User: The target is small ribosomal subunit protein bS20 from Synechococcus.

Target sequence: MANIKSAQKRIAVAERNRLRNRMYNAGVRTLVKKCLGACTAHGAHPDEAGRELVTTSVRAAFSRIDKAVKRGVLHRNAAAHQKSRLSRVVKQALEPAPPAPSAHG

Starting nanobody, numbered sequentially: QVQLQESGGGLVQPGGSLRLSCAASGFLDDYLALYWVRQAPGEGREWVSVIVQGFGFTYYADSVKGRFTIARDNVKNTLYLLMDSLKSDDTAVYYCAASKGLFPRPSAIYHWGQGTQVTVSS

Predicted structure:
Amino acid sequence: MANIKSAQKRIAVAERNRLRNRMYNAGVRTLVKKCLGACTAHGAHPDEAGRELVTTSVRAAFSRIDKAVKRGVLHRNAAAHQKSRLSRVVKQALEPAPPAPSAHG
Amino acid sequence: QVQLQESGGGLVQPGGSLRLSCAASGFLDDYLALYWVRQAPGEGREWVSVIVQGFGFTYYADSVKGRFTIARDNVKNTLYLLMDSLKSDDTAVYYCAASKGLFPRPSAIYHWGQGTQVTVSS
Repeated sequence: MANIKSAQKRIAVAERNRLRNRMYNAGVRTLVKKCLGACTAHGAHPDEAGRELVTTSVRAAFSRIDKAVKRGVLHRNAAAHQKSRLSRVVKQALEPAPPAPSAHG
Repeated sequence: QVQLQESGGGLVQPGGSLRLSCAASGFLDDYLALYWVRQAPGEGREWVSVIVQGFGFTYYADSVKGRFTIARDNVKNTLYLLMDSLKSDDTAVYYCAASKGLFPRPSAIYHWGQGTQVTVSS
């Protein structure tokens, strides 16, 4: 009886932890989606409001990723990879088009 | 390198529906973004919708939100644009594009064939 009750407690704790981790990951996904949407809109029609929205959105996404690492939901190496990928996309959205290659480089 | 060919355009009444197809030859998964772009007579090109691959998100220009749906069929290697509640302002040549960046510049569009004409008569 004690072993069964301890196993039931462990199942409940594991389920609570899965739900908490899923909530943090969903929060990160939501902010990344918002940031990429801002990047798409700004890249198509650059303006100061769009630039500000991209900048604000990437800071929010990074802050949430950092919080996930602090809470142990996300390993810091995985966080670094996510930030690097997002930073590359943000850089493309905020920079002018690169010159087209016209010769062997 | 991918080759893209648009089809499915035509003449439609306001409030009508169309489905545009973009058949791809080549490997689409290497591109960050798959776009529909349109060009109305005498206007520049306007992005309409995008799938951001790898992240799994779709986005729409404000002018088409709630009316248009972008979708990809990986088996057929085809990109679709489902257009509902069409308006005269939607009249344009529609192009699909694959891009390694999120902003489809003219130099990043891999297919400009004939496009497909959509005409919404008033």

The structures and binding effects discussed here are computed estimates that await experimental confirmation.

Tighter or looser binding after Phe55→Gln in the binder?

Expert: Much looser, by prediction. Phe55 in CDR2 rests against the target's Val32, Leu36 and Arg85, while the glutamine design has no reliable bound pose. A polar amide is probably a poor replacement for a ring on this largely nonpolar patch. The starting design remains the baseline.

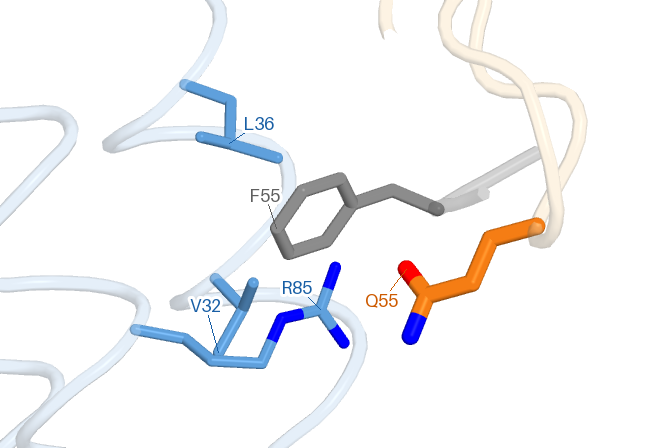
Phe55→Gln, with the old side chain in gray, the new one in orange, and target residues Val32, Leu36 and Arg85 in blue. Here and below, any dashes link polar atoms that lie close in one sampled model; the text goes by what most predictions agree on, which may be fewer bonds.

User: How does binding shift, if at all, with Gly101→Arg?

Expert: It is predicted to shift upward. This CDR3 glycine only grazes the target's Gln92, whereas arginine reaches far enough to lie against Gln92 and Pro98 and form a salt bridge with Glu95. Binder Phe55 also gains target Val89, and binder Leu102 gains target Cys39. This design becomes the baseline.

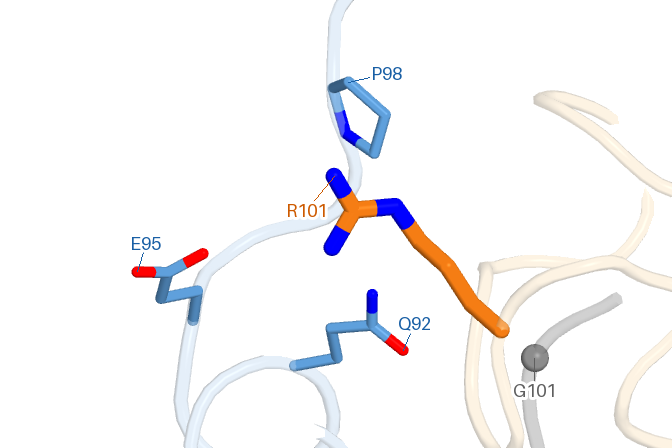
Gly101→Arg beside target Gln92, Glu95 and Pro98.

User: Would Phe103→Lys with Arg105→Ile make a stronger or a weaker candidate?

Expert: Stronger, the predictions suggest. In CDR3, Phe103 contacts the target's Thr40, Gly43 and Ala93. Lysine meets Gly43 and Ala97 and hydrogen-bonds to the backbone of Ala93 and Glu95, where a helix gives way to a loop. Such places tend to expose carbonyls that suit an amine. Ile105 settles against target Ala97, which arginine only brushed. Either substitution could account for the gain, and both join the baseline.

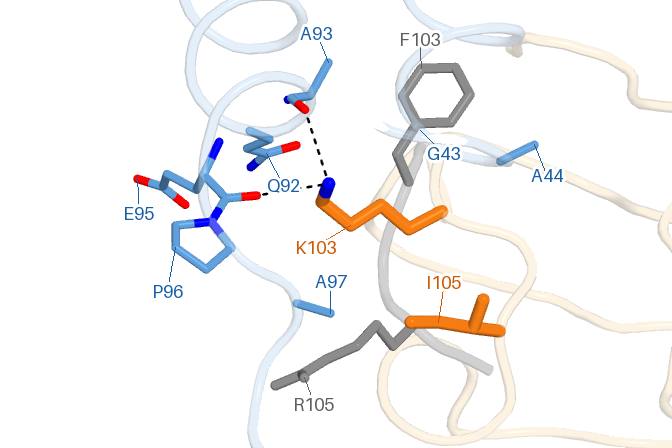
Phe103→Lys and Arg105→Ile near target Gly43, Ala93, Glu95 and Ala97.

User: Tighter or looser after Tyr59→Met and Pro104→Thr?

Expert: Far looser, as modelled. Tyr59 in CDR2 lies along the target's Lys33, Leu36 and Gly37, hydrogen-bonding to the backbone of Lys33 and Gly37. Methionine has no hydroxyl and touches only Thr40. Binder Trp47 loses target Thr40, and binder Phe57 loses target Arg29 and Val32. In CDR3, Thr104 keeps proline's contact with target Ala44 and adds a hydrogen bond to its backbone. Losing tyrosine is the likelier cause, though the pairing leaves that open. Neither is kept.

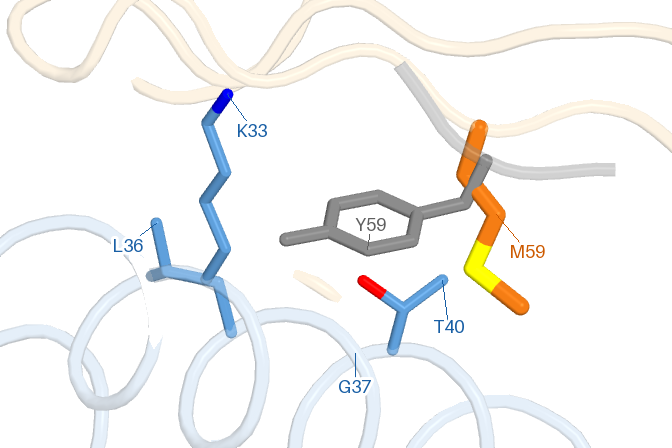
Tyr59→Met with target Lys33, Leu36, Gly37 and Thr40.

User: Can you tell me how binding shifts with Val52→Tyr and Gly54→Trp?

Expert: Predicted binding shifts sharply downward, so the baseline stands. In CDR2, Val52 skims the target's Leu36 and Thr40, and the backbone of Gly54 hydrogen-bonds to target Arg85. With both enlarged, no dependable pose emerges. Crowding is plausible, but it cannot be assigned to either ring.

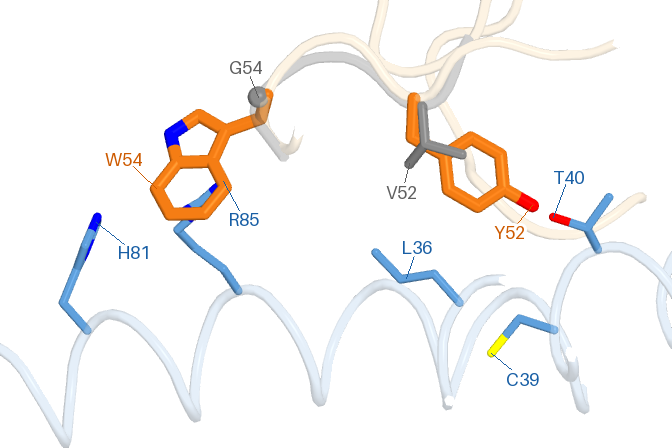
Val52→Tyr and Gly54→Trp laid onto the earlier design's pose, with target Leu36, Thr40 and Arg85.

User: Would Phe55→Asp be a stronger or a weaker candidate?

Expert: Much weaker, by prediction. Phenylalanine covers the target's Val32, Leu36, Arg85 and Val89, and the aspartate design cannot be placed with confidence. As with glutamine, losing nonpolar surface seems costly, even with an opposite charge nearby on Arg85. Phe55 stays.

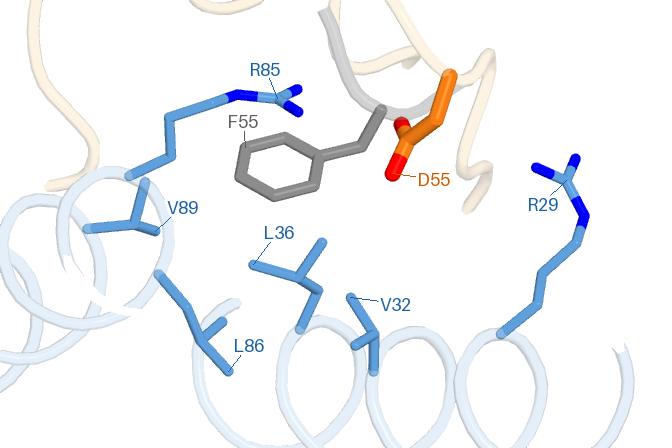
Phe55→Asp laid onto the earlier design's pose, with target Val32, Leu36, Arg85 and Val89.

User: Tighter or looser after Ser107→Glu?

Expert: Neither, really, in the predictions. Ser107 in CDR3 hydrogen-bonds to the backbone of target Pro98 and touches Ala100. Glutamate instead bonds to Ala100 backbone to backbone, apparently an even trade. The baseline keeps serine.

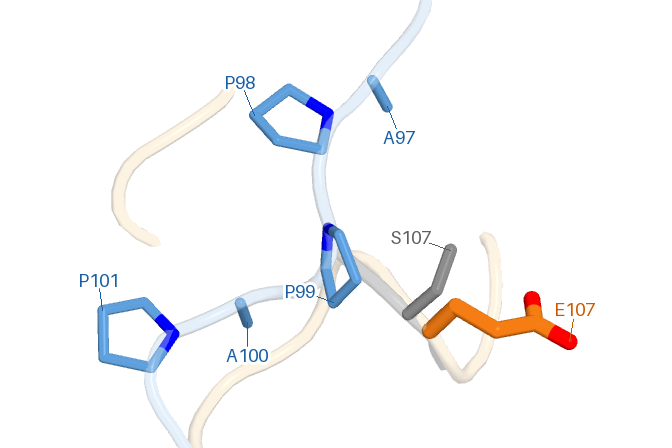
Ser107→Glu alongside target Pro98, Pro99 and Ala100.

User: Does binding shift with Tyr110→Asp?

Expert: It shifts upward, as computed. Neither residue at this CDR3 position holds a lasting contact with the target, so direct contacts do not explain it. However, binder Pro104 gains target Thr40 and Gly43, and binder Ile105 gains target Ala44, suggesting that the loop seats differently. Asp110 enters the baseline.

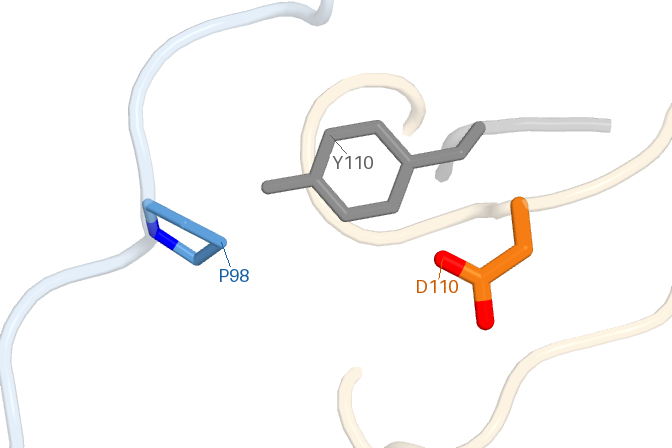
Tyr110→Asp with target Pro98.

User: Is Gln53→Tyr a stronger or a weaker candidate?

Expert: Weaker, it seems from the predictions. This CDR2 position makes no consistent target contact before or after, so the contacts leave the loss unexplained. Gln53 is retained.

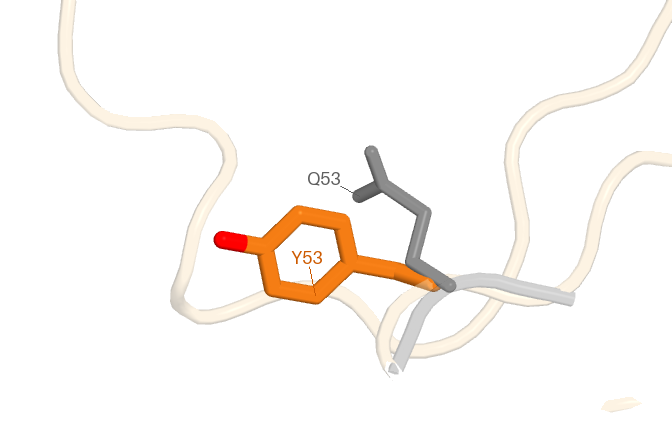
Gln53→Tyr, with no target residue close enough to be drawn.

User: Tighter or looser after Phe57→Gln and Tyr59→Ser?

Expert: Looser, as modelled. Phe57 in CDR2 spans the target's Arg29, Val32, Lys33 and Leu36, of which glutamine keeps only Leu36. Ser59 trades tyrosine's packing and backbone bonds for contact and a hydrogen bond with target Thr40. Elsewhere, binder Leu32, Val50 and Val52 gain contacts, while Trp47, Leu102 and Pro104 lose some. That rearrangement probably cannot replace two broad rings lying on a helix. The baseline holds.

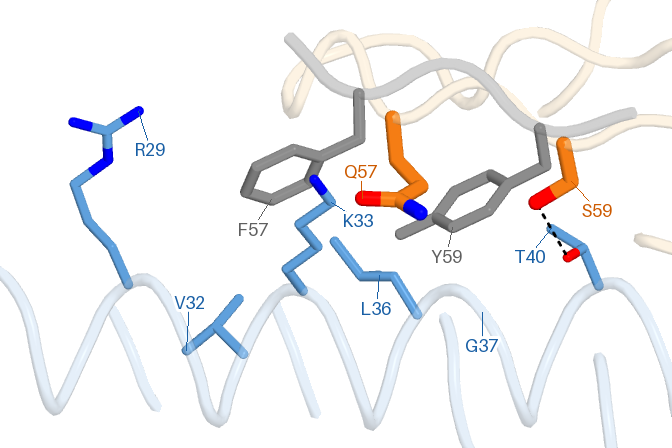
Phe57→Gln and Tyr59→Ser with target Arg29, Val32, Lys33, Leu36, Gly37 and Thr40.

User: How does binding shift, if at all, with Lys100→Tyr?

Expert: It is not expected to shift appreciably. Both side chains at this CDR3 position merely brush target Gln92, so there seems little to gain or lose. Lys100 stays.

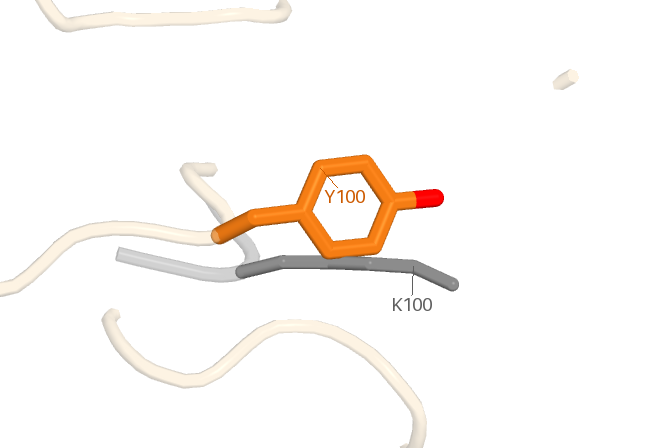
Lys100→Tyr, with no target residue near enough to be shown.

User: Would Phe57→Met be stronger or weaker?

Expert: Neither; it is predicted to be about equivalent. Methionine keeps the target's Arg29, Val32 and Lys33 but gives up Leu36. The backbone of binder Gly56 gains a hydrogen bond to target Arg29, while binder Lys103 loses target Gly43. A flexible nonpolar chain, perhaps helped by that bond, appears to stand in for the ring. The baseline keeps Phe57.

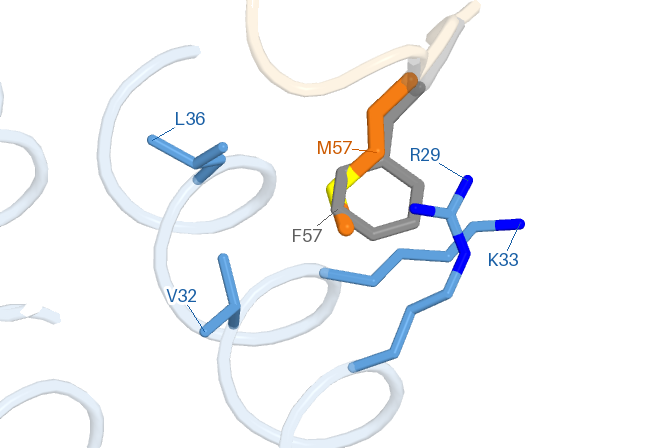
Phe57→Met with target Arg29, Val32, Lys33 and Leu36.

User: Tighter or looser after Tyr31→Phe and Lys103→Phe?

Expert: Much looser, by prediction. Position 31 in CDR1 has no stable target contact either way. Lys103 hydrogen-bonds to the target backbone at Gln92, Ala93 and Glu95 and touches Gly43 and Ala97, but phenylalanine retains only Gly43. Binder Ile105 also loses target Ala44. The missing amine is the likely cause, although an effect of Phe31 cannot be excluded. Neither carries forward.

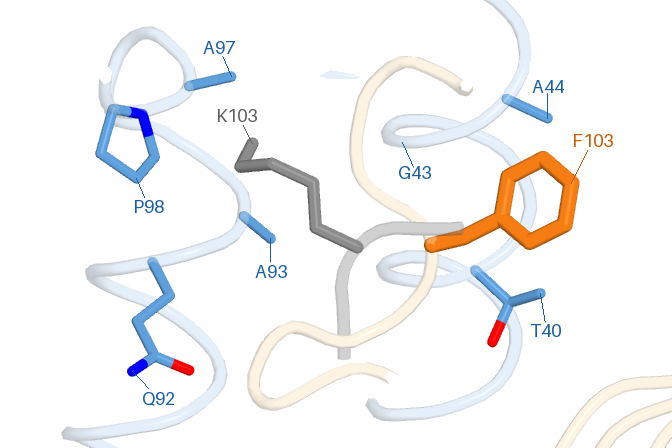
Lys103→Phe near target Gly43, Gln92, Ala93 and Ala97.

User: Can you tell me how binding shifts with Phe57→His?

Expert: It shifts downward in the predictions, leaving the baseline as it is. Histidine holds the target's Arg29, Val32 and Lys33 and loses Leu36. Methionine does the same without penalty, so the difference may lie in histidine's greater polarity, which is less suited to valine and the hydrocarbon stems of arginine and lysine.

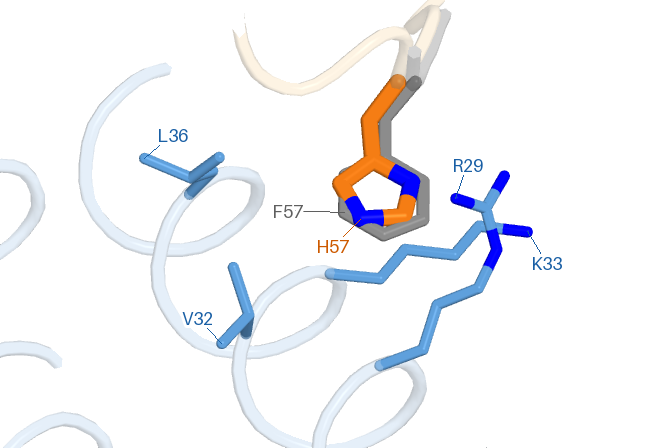
Phe57→His with target Arg29, Val32, Lys33 and Leu36.

User: Would Gly54→Gln with Phe57→Leu be a stronger or a weaker candidate?

Expert: Weaker, as computed. Gln54 preserves the backbone hydrogen bond to target Arg85. Leu57 reaches target Val32 and Lys33 but no longer Arg29 or Leu36, and binder Lys103 loses target Gly43. Leucine's shorter reach, the loss of glycine's flexibility, or both may be responsible. Neither is adopted.

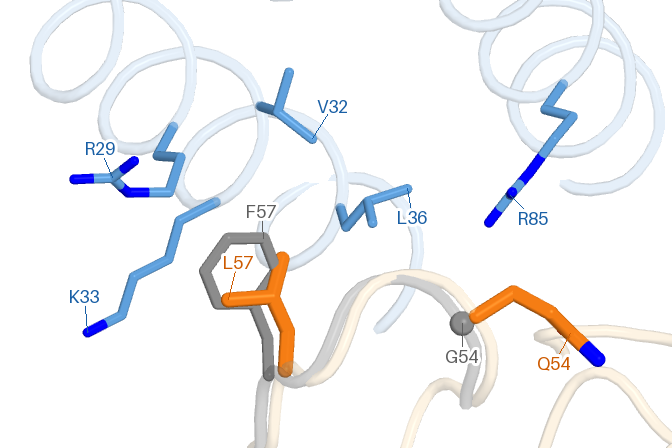
Gly54→Gln and Phe57→Leu with target Arg29, Val32, Lys33, Leu36 and Arg85.

User: Tighter or looser after Ser107→Glu, now that the baseline has Asp110?

Expert: Again neither, by prediction. Serine's hydrogen bond to the backbone of target Pro98 disappears, and glutamate finds no steady partner, which suggests the bond contributes little. Ser107 remains.

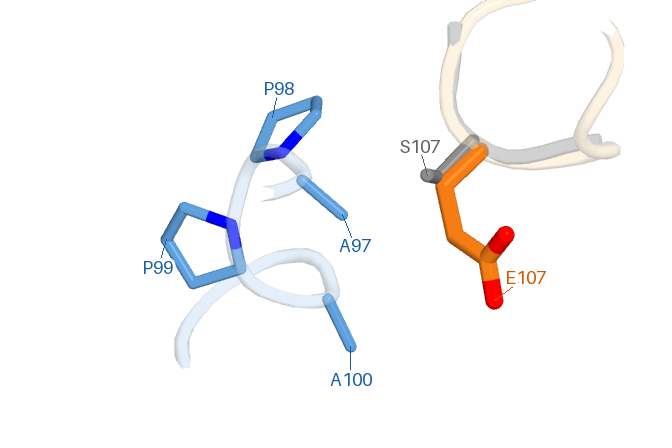
Ser107→Glu beside target Ala97, Pro98, Pro99 and Ala100.

User: How does binding shift, if at all, with Phe55→Val and Arg101→Thr?

Expert: Modelled binding shifts steeply downward. Phe55 sits on the target's Val32, Leu36, Arg85 and Val89, whereas valine only grazes Arg29, Lys33, Leu36 and Arg85. In this baseline Arg101 just brushes target Gln92 and Pro98, and threonine rests against Gln92. Binder Leu32 loses target Val89, binder Gly54 loses its bond to target Arg85, and binder Phe57 swaps target Arg29 for Gly37. Binder Tyr59 adds target Thr40 and Ala41. Valine may be too small to anchor CDR2, though its effect is not separated from threonine's. Both are set aside.

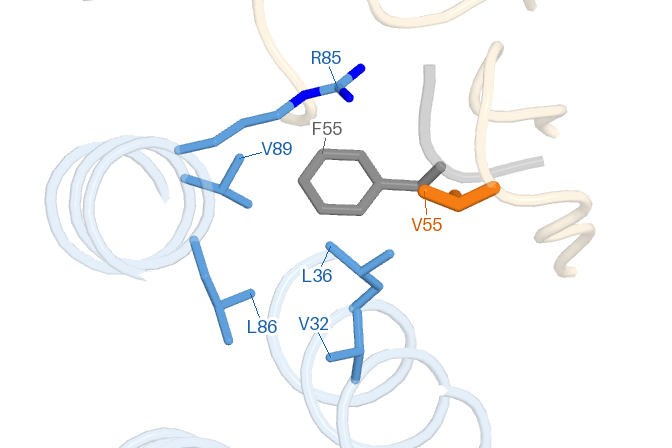
Phe55→Val with target Val32, Leu36, Arg85, Leu86 and Val89.

User: Which design comes out best overall?

Expert: The one carrying Gly101→Arg, Phe103→Lys, Arg105→Ile and Tyr110→Asp, all in CDR3. It is predicted to bind far better than the start, with a confidently modelled interface.

Its sequence: QVQLQESGGGLVQPGGSLRLSCAASGFLDDYLALYWVRQAPGEGREWVSVIVQGFGFTYYADSVKGRFTIARDNVKNTLYLLMDSLKSDDTAVYYCAASKRLKPIPSAIDHWGQGTQVTVSS

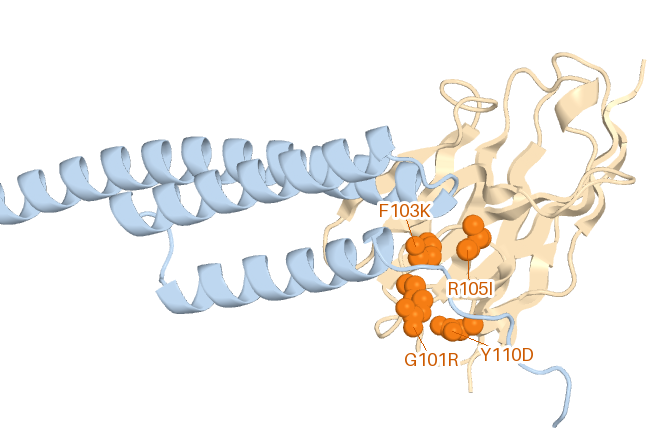
The whole final complex, with the target in pale blue, the binder in pale orange, and the side chains that differ from the start as orange spheres.

User: What does this target want from a binder?

Expert: The predictions favor large, mostly nonpolar CDR2 side chains against the target's helices around Val32, Leu36 and Val89. That means phenylalanine at binder position 55, phenylalanine or methionine at 57, and probably tyrosine at 59, which both packs and bonds to the target backbone. Binder Leu32, Trp47 and Leu102 add surrounding packing.

In CDR3, they favor lysine at 103, donating hydrogen bonds where the target's helix ends, together with Pro104 and Ile105 for packing. Arginine is preferred to glycine at 101, although its salt bridge does not persist, and aspartate to tyrosine at 110, apparently indirectly. Positions 100 and 107 tolerate the substitutions tried.

They disfavor polar residues at 55, histidine at 57 and tyrosine at 53. Paired substitutions also argue, less directly, against shrinking 55, replacing Tyr59 or Lys103, and putting bulky rings at both 52 and 54.